# Reading an antibody interface with a YtzH-like protein

The antibody Fv studied here covers a mostly helical surface of the YtzH-like protein from Virgibacillus. The patch is rich in aspartate and glutamate and includes a loop carrying cysteine and histidine.

Target sequence: MTLNTNNQLTLLIDLLDEQKGECCGHVSEYQQISRLVQSLMNNNNVTDQELLRILPEIYSYGKDGEIVENIEDHITANDQNLASWLHALHQTSER

Starting antibody: VH: QITLKESGPTLVKPTQTLTLTCTVSGFSVADFFVHWIRQPPGKALEWLGVIRRYDRKFYNAAFMSRLTITKDNSKNQVVLTMNNMDPVDTATYYCARHKRGIKGFAYWGQGTLVTVSS VL: DIQMTQSPSSLSASVGDRVTITCKASQDIEDILAWYQQKPGKAPKLLIYDASKRYTGVPDRFSGSGYGTDFTFTISSLQPEDIATYFCQQLDSSPRTFGQGTKLEIK

The two are predicted to dock like this:
């Protein structure tokens, strides 16, 4: 893991937590989520099996969020996914 | 029905510590984050801070040396503590929340005026 | 911190007038800007989000525009109940800073 990987995970937690807890929704935030997850998935340093499983799901969430007409519905439909992803990311970042 | 309500003392002496409680209904503070915002009489609103998931705290740097925000999920409450109060801290204190999907504070408490004087 | 500068600080207008208030950000905030109405003794009320989108229940006479650093809030035909102070707020970055307000009065 490079030093930047931990910073990327912390930023991803912050972005997803803005979705779930702040209820923030803006196309630029979804673009940031998508790019960040793509960077993490392309990084050979990410070897954690739980991360490898959830990153594609988070990527899809971000890409869909870039084009949805109703951001509130997108966040609401993914409420349990966001909780699950945040939990997994947080446990990984504390290890 | 989403509601927020601030409670606590309305008069504080200089150097004392202010403790305000925001009690919410219609949502859980575990799911939606409550912000503290204040307004000195006749002046602009000032964002103070927020406590997010996993006790992560985000404070306005201007206040962070004196400010603590905590929450109690079981009581559905968010608590503001501000040390070393000064007359310039006289303000109406609000708790507020975004609406899901909207960058903007759609839900506000009624506010509570806190006066700091000897 | 991103500074939000409103103009004017106060304004008098007649019922039926078109009212324009501006807000300038010290750096690019895209369209991540809200407008609020505040009446004396009351909490702010959200009117506009994302610079130009009306919040639920907000009358059509209220509108906003802008992108980047320069933003405009307009009341197309002033009504007596629009006497209030109006604030912009950036929500692009922390801390979420407010403009100093524009006090609107009826002549």
């Amino acid at each position: 893991m490079t030093l930047n990987t931990n910073n990327q995970l912390t930023l991803l937690i912050d972005l997803l937590d803005e979705q779930k807890g702040e209820c923030c929704g803006h196309v630029s935030e979804y673009q940031q989520i998508s790019r960040l997850v793509q960077s993490l998935m392309n990084n050979n340093n990410v070897t954690d099996q739980e991360l490898l499983r959830i990153l594609p799901e988070i990527y899809s969430y971000g890409k869909d969020g870039e084009i949805v007409e109703n951001i509130e519905d997108h966040i609401t439909a993914n409420d349990q996914n966001l909780a699950s992803w945040l939990h997994a990311l947080h446990q990984t970042s504390e290890r | 029905q989403i509601t927020l309500k601030e409670s606590g003392p309305t008069l504080v002496k200089p150097t004392q510590t202010l403790t305000l409680t925001c009690t919410v209904s219609g949502f859980s503070v575990a799911d939606f984050f409550v912000h503290w915002i204040r307004q000195p009489p006749g002046k602009a609103l000032e964002w103070l801070g927020v406590i997010r998931r996993y006790d992560r705290k985000f404070y306005n740097a201007a206040f962070m040396s004196r400010l603590t925000i905590t929450k109690d999920n079981s009581k559905n409450q968010v608590v503001l503590t501000m040390n070393n109060m000064d007359p310039v801290d006289t303000a109406t204190y609000y708790c507020a929340r975004h609406k899901r999907g909207i960058k903007g504070f759609a839900y506000w408490g009624q506010g509570t005026l806190v006066t700091v004087s000897s | 911190d991103i500074q939000m500068t409103q103009s004017p600080s106060s304004l008098s207008a007649s019922v039926g007038d078109r009212v324009t208030i501006t807000c300038k950000a010290s750096q690019d905030i895209e369209d991540i800007l809200a407008w609020y109405q505040q009446k004396p003794g009351k909490a702010p009320k959200l009117l506009i989000y994302d610079a130009s989108k009306r919040y639920t229940g907000v009358p059509d006479r209220f509108s906003g525009s802008g992108y980047g650093t320069d933003f405009t809030f307009t009341i197309s035909s002033l009504q007596p109940e629009d006497i209030a102070t109006y604030f912009c707020q950036q929500l692009d970055s922390s801390p979420r800073t407010f403009g100093q307000g524009t006090k609107l009065e009826i002549k």

All structures and outcomes here are computed, so they are a model's predictions of binding, not measurements. Residues are numbered sequentially along each chain, not by an antibody scheme, and antibody residues are labelled heavy or light. Each candidate is made from the best design so far and compared with it.

## 1. Heavy Y54H

Heavy Y54, in CDR-H2, rests against target H90 and hydrogen-bonds to the backbone of target L86. With histidine here, the modelled interaction gets weaker. The antibody can no longer be placed reliably, so its new contacts are unknown. The shorter ring may not reach as far as tyrosine does.

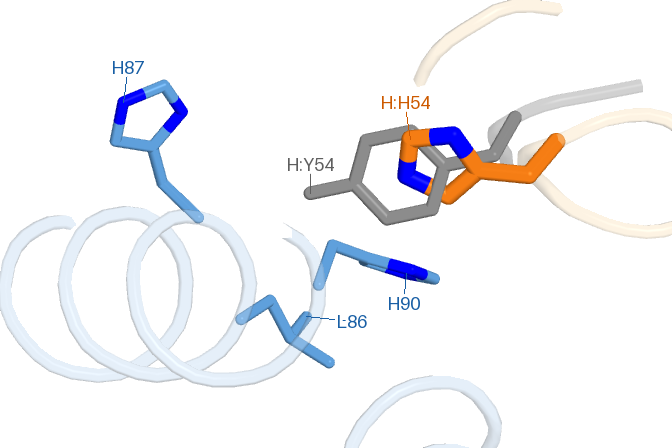
Heavy Y54H, with the old side chain in gray, the new one in orange, and target L86, H87 and H90 in blue. Only one of the repeated predictions is pictured each time, with dashes for its possible hydrogen bonds; the text follows the consensus of the predictions, so the two can differ.

## 2. Heavy R52G

In the same loop, heavy R52 forms a salt bridge with target E22, lies against target E18 and hydrogen-bonds to the backbone of target D14. The modelled interface deteriorates with glycine, leaving the binding geometry uncertain. Removing a long, positive side chain from among acidic residues is the likely cost.

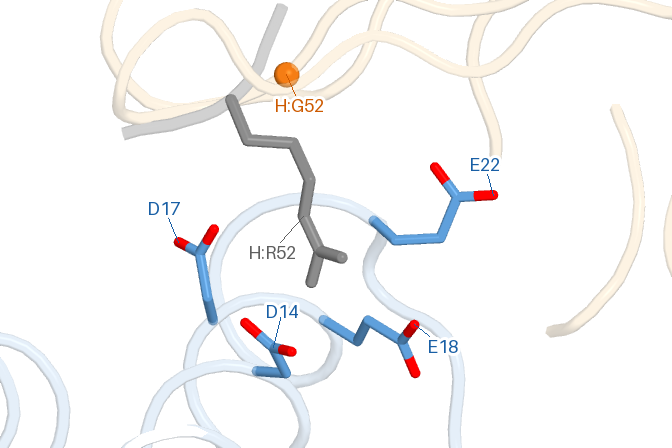
Heavy R52G beside target D14, D17, E18 and E22.

## 3. Heavy R56Y+K103Y

Heavy R56 makes a salt bridge with target D14, while heavy K103, in CDR-H3, makes one with target E29 and touches target C24. Turning both into tyrosine weakens the modelled interaction. No dependable structure emerges. Lost positive charge is a plausible cause, but the effects of the two replacements cannot be separated.

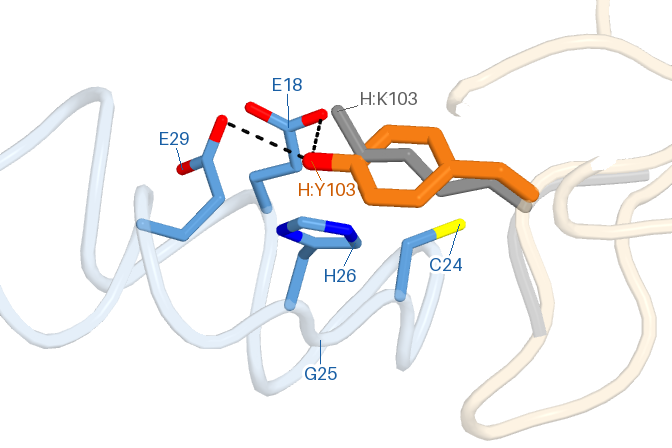
Heavy K103Y with target E18, C24, H26 and E29.

## 4. Heavy R52L

This candidate puts leucine in place of heavy R52, the arginine that contacts target D14, E18 and E22. The modelled interaction gets weaker, and the antibody's placement is unclear. Leucine keeps much of the bulk that glycine lacks, so the two results suggest that this position needs charge and hydrogen bonding.

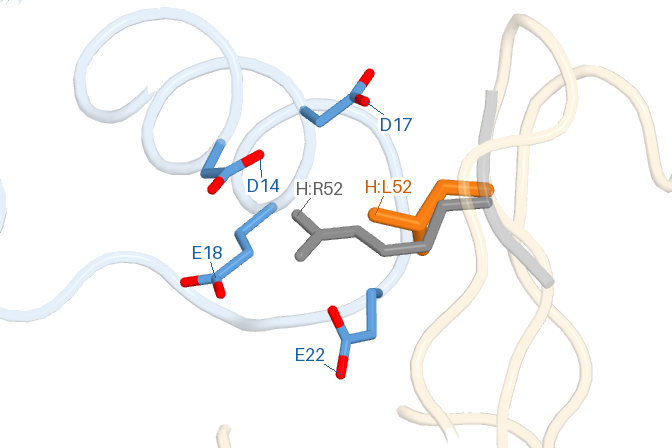
Heavy R52L among target D14, D17, E18 and E22.

## 5. Heavy R53I

Heavy R53 lies along target D17 and K20, forming a salt bridge with the aspartate. With isoleucine, the modelled interaction stays about the same, and the starting antibody remains the best design so far.

Isoleucine touches target K20 and G21. Target E22 loses its salt bridge with heavy R52 but gains one with light R96, plus a hydrogen bond with heavy H98. Light E30 loses its hydrogen bond to target S28. These gains and losses may roughly cancel.

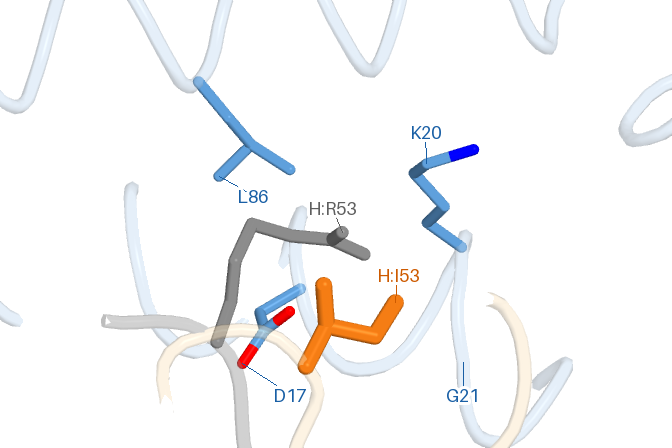
Heavy R53I near target D17, K20 and G21.

## 6. Heavy R53H+G101F

Histidine replaces heavy R53, the salt-bridge partner of target D17. Phenylalanine replaces heavy G101 in CDR-H3, whose backbone hydrogen-bonds to that of target C23. The modelled interface improves, and both replacements are carried forward.

Heavy H53 hydrogen-bonds to target D17. Heavy F101 settles against target E72 and I75 and makes a backbone hydrogen bond with target E22. Some contacts go, including the salt bridge from heavy K99 to target E72. The phenyl ring plausibly covers nonpolar surface that glycine cannot, though neither replacement can be credited alone.

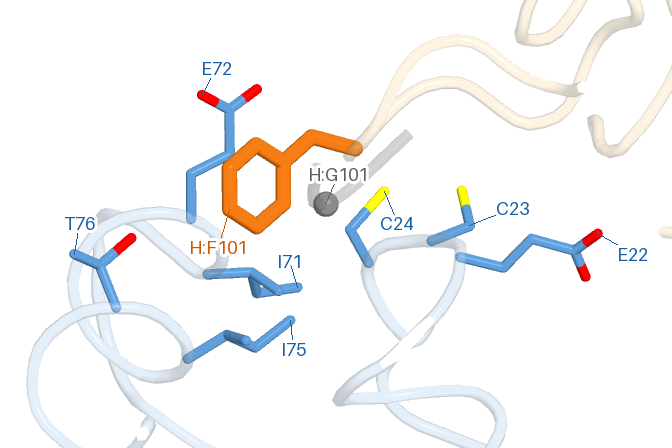
Heavy G101F with target E22, C23, E72 and I75.

## 7. Heavy F32S

Heavy F32, in CDR-H1, touches target C23 in the starting antibody but now only grazes target G21. Serine makes the modelled interaction stronger, giving a new best design so far.

The serine has no lasting contact with the target. Nearby, heavy F33 now meets target E18 and heavy H53 meets target K20, while some hydrogen bonds involving backbone atoms disappear. Removing a bulky, little-used ring may let its neighbours settle, although the contacts give no clear explanation.

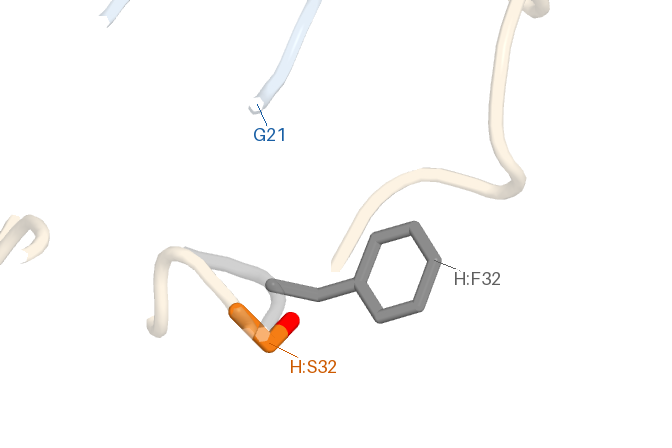
Heavy F32S next to target G21.

## 8. Heavy R100K

In CDR-H3, heavy R100 forms a salt bridge with target D79. Lysine keeps the positive charge, and the modelled interaction gets weaker. The new side chain only brushes target K20 and D79. Arginine's longer reach and broad guanidinium group probably matter here as well as its charge.

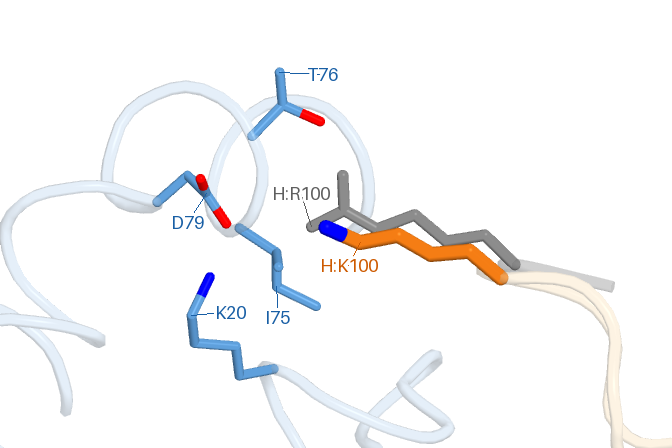
Heavy R100K with target K20, I75, T76 and D79.

## 9. Heavy R56P

Proline takes the place of heavy R56, the CDR-H2 residue paired with target D14. The modelled interface deteriorates sharply. Proline holds no stable contact with the target, and a new contact between heavy F58 and target D14 does not compensate. Besides removing the salt bridge, proline restricts the backbone and may strain the loop.

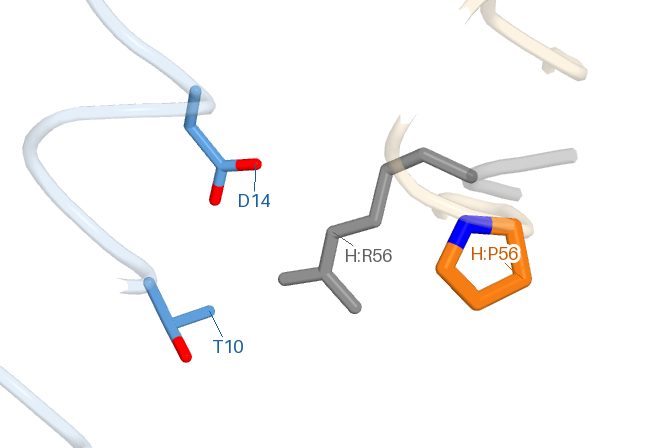
Heavy R56P near target T10 and D14.

## 10. Heavy H53Y

Heavy H53 hydrogen-bonds to target D17 and sits against it and target K20. With tyrosine, the modelled interaction gets weaker. The larger ring touches target D17, K20 and G21 but lacks the hydrogen bond. Histidine's compact, polar fit may be what counts in this design. A bond to the aspartate is not always needed, since isoleucine matches arginine without one in the starting antibody.

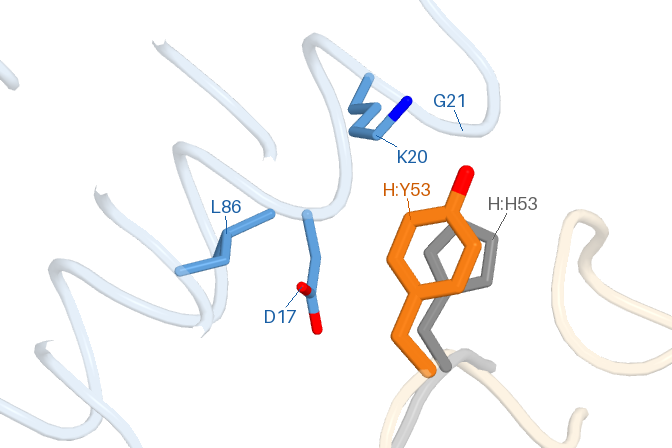
Heavy H53Y beside target D17, K20 and G21.

## 11. Light S94Y

Light S94, in CDR-L3, makes no persistent contact with the target. When it becomes tyrosine, the modelled interaction gets stronger, and the replacement joins the best design so far. Light Y94 hydrogen-bonds to target E22. Both side chains carry a hydroxyl, but tyrosine apparently holds it far enough out to reach the carboxylate.

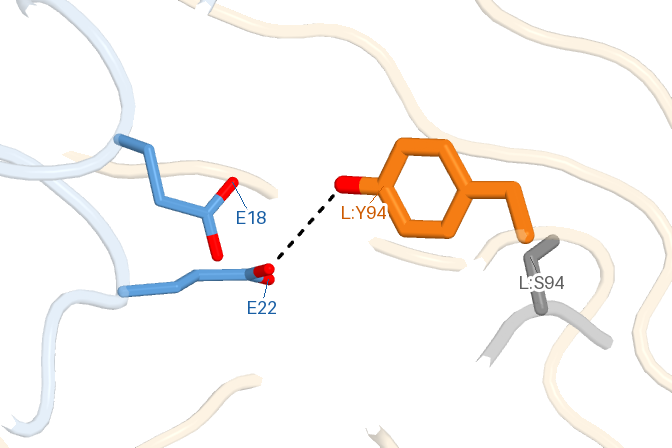
Light S94Y with target E18 and E22.

## 12. Heavy F58N

Heavy F58, in CDR-H2, makes only glancing contact with target D14. The modelled interface deteriorates with asparagine, which does not engage the target consistently. Heavy R52 switches its salt bridge from target E18 to D14, and heavy R56 now touches target I13. The phenyl ring may therefore help position these arginines.

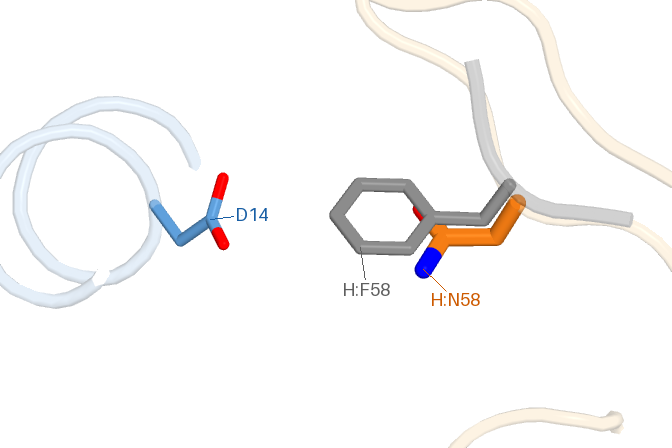
Heavy F58N beside target D14.

## 13. Light E30H

Light E30, in CDR-L1, skims target H26 and S28. Histidine leaves the modelled interaction essentially unchanged and is not kept. It makes only faint contact with target H26, suggesting that neither side chain contributes much here.

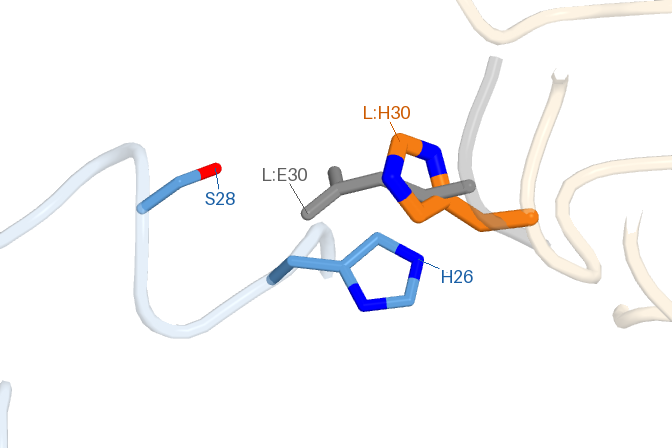
Light E30H near target H26 and S28.

## 14. Heavy Y54D

Aspartate replaces heavy Y54, whose ring leans on target H90. The modelled interaction gets much weaker, and no trustworthy arrangement of the complex is found. As with histidine at this position, tyrosine's reach is lost. Aspartate also drops the ring and brings negative charge toward an acidic surface, which may explain the large penalty.

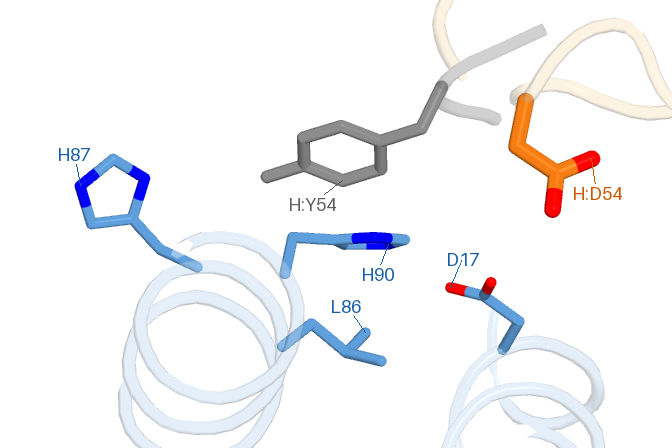
Heavy Y54D with target D17, L86, H87 and H90.

## 15. Light E30Y

Light E30, still at the fringe of target H26 and S28, becomes tyrosine. The modelled interface holds about level, so the best design so far keeps glutamate. The ring does lie against target H26, a reminder that an added contact need not bring a predicted gain.

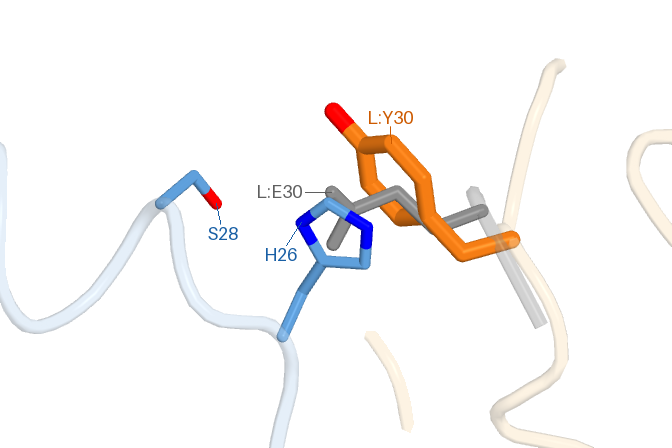
Light E30Y beside target H26 and S28.

## 16. Heavy F33L+R52L

Heavy F33, in CDR-H1, covers target D17, E18, G21 and E22. Heavy R52 now forms a salt bridge with target E18 and still bonds to the backbone of target D14. With leucine at both positions, the modelled interface deteriorates severely, and new contacts cannot be assigned reliably. Heavy R52L alone is unfavourable in the starting antibody. Losing the broad ring may add to the damage, but its share is not isolated.

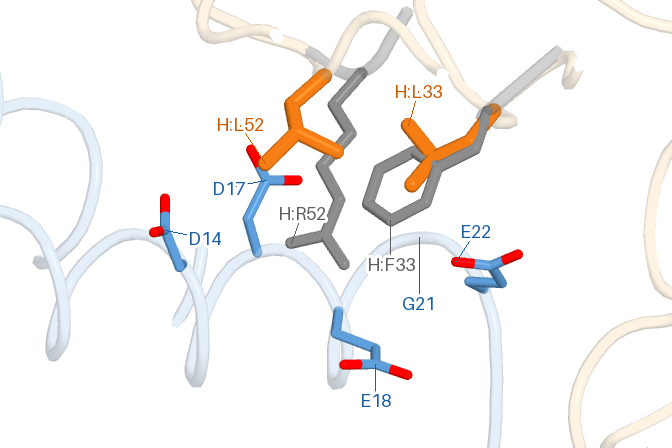
Heavy F33L+R52L among target D14, D17, E18, G21 and E22.

## 17. Heavy R56N

This candidate exchanges heavy R56, the salt-bridge partner of target D14, for asparagine. The modelled interaction gets weaker. Asparagine hydrogen-bonds to the same aspartate, but a neutral bond seems a poor substitute for a charge pair. That reading also fits the candidates with tyrosine or proline here.

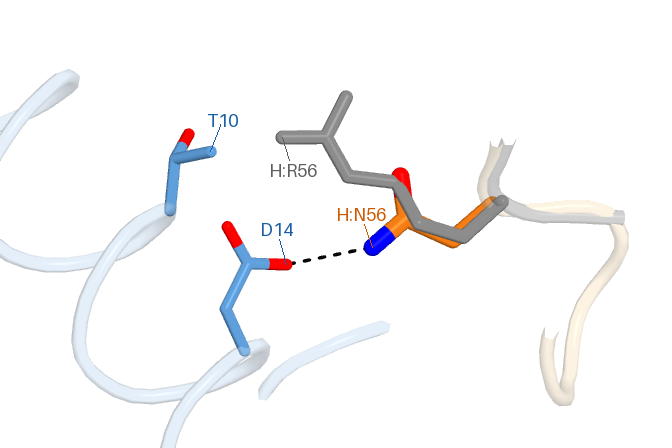
Heavy R56N with target T10 and D14.

## What this target wants from a binder

The best design overall carries heavy F32S+R53H+G101F and light S94Y. Its modelled interaction is much stronger than that of the starting antibody, and its interface is predicted with confidence.

Final antibody: VH: QITLKESGPTLVKPTQTLTLTCTVSGFSVADSFVHWIRQPPGKALEWLGVIRHYDRKFYNAAFMSRLTITKDNSKNQVVLTMNNMDPVDTATYYCARHKRFIKGFAYWGQGTLVTVSS VL: DIQMTQSPSSLSASVGDRVTITCKASQDIEDILAWYQQKPGKAPKLLIYDASKRYTGVPDRFSGSGYGTDFTFTISSLQPEDIATYFCQQLDSYPRTFGQGTKLEIK

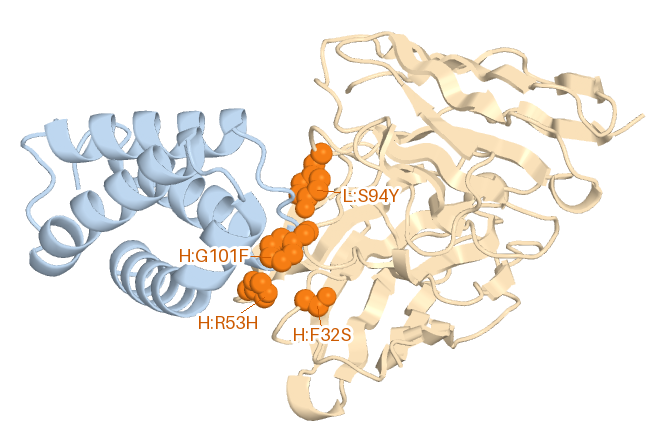
The whole final complex, with the target in pale blue, the antibody in pale orange and side chains that differ from the start as orange spheres.

The predictions favor long, positive side chains facing the target's acids: heavy R52 at target E18, heavy R56 at target D14 and heavy R100 at target D79. Heavy K103 and light R96 add salt bridges with target E18 and E22, respectively. Hydrogen-bond donors of suitable length complement them, with compact heavy H53 at target D17, and heavy H35 and the longer light Y94 at target E22.

Aromatic rings supply much of the modelled packing: heavy F33 across the target helix from D17 to E22, heavy Y54 against target H90, and heavy F101 against target E72 and I75. Light D31 and I32 hold target H26. Positions with little direct contact need individual judgement, since the predictions prefer a small serine at heavy 32, prefer phenylalanine to asparagine at heavy 58, and are indifferent to the replacements tried at light 30.

The predictions argue against neutralizing the arginines at heavy 52 and 56, shortening heavy R100 even to lysine, or enlarging heavy H53 to tyrosine. They weigh most heavily against proline at heavy 56, aspartate at heavy 54, and leucine at heavy 33 and 52 together.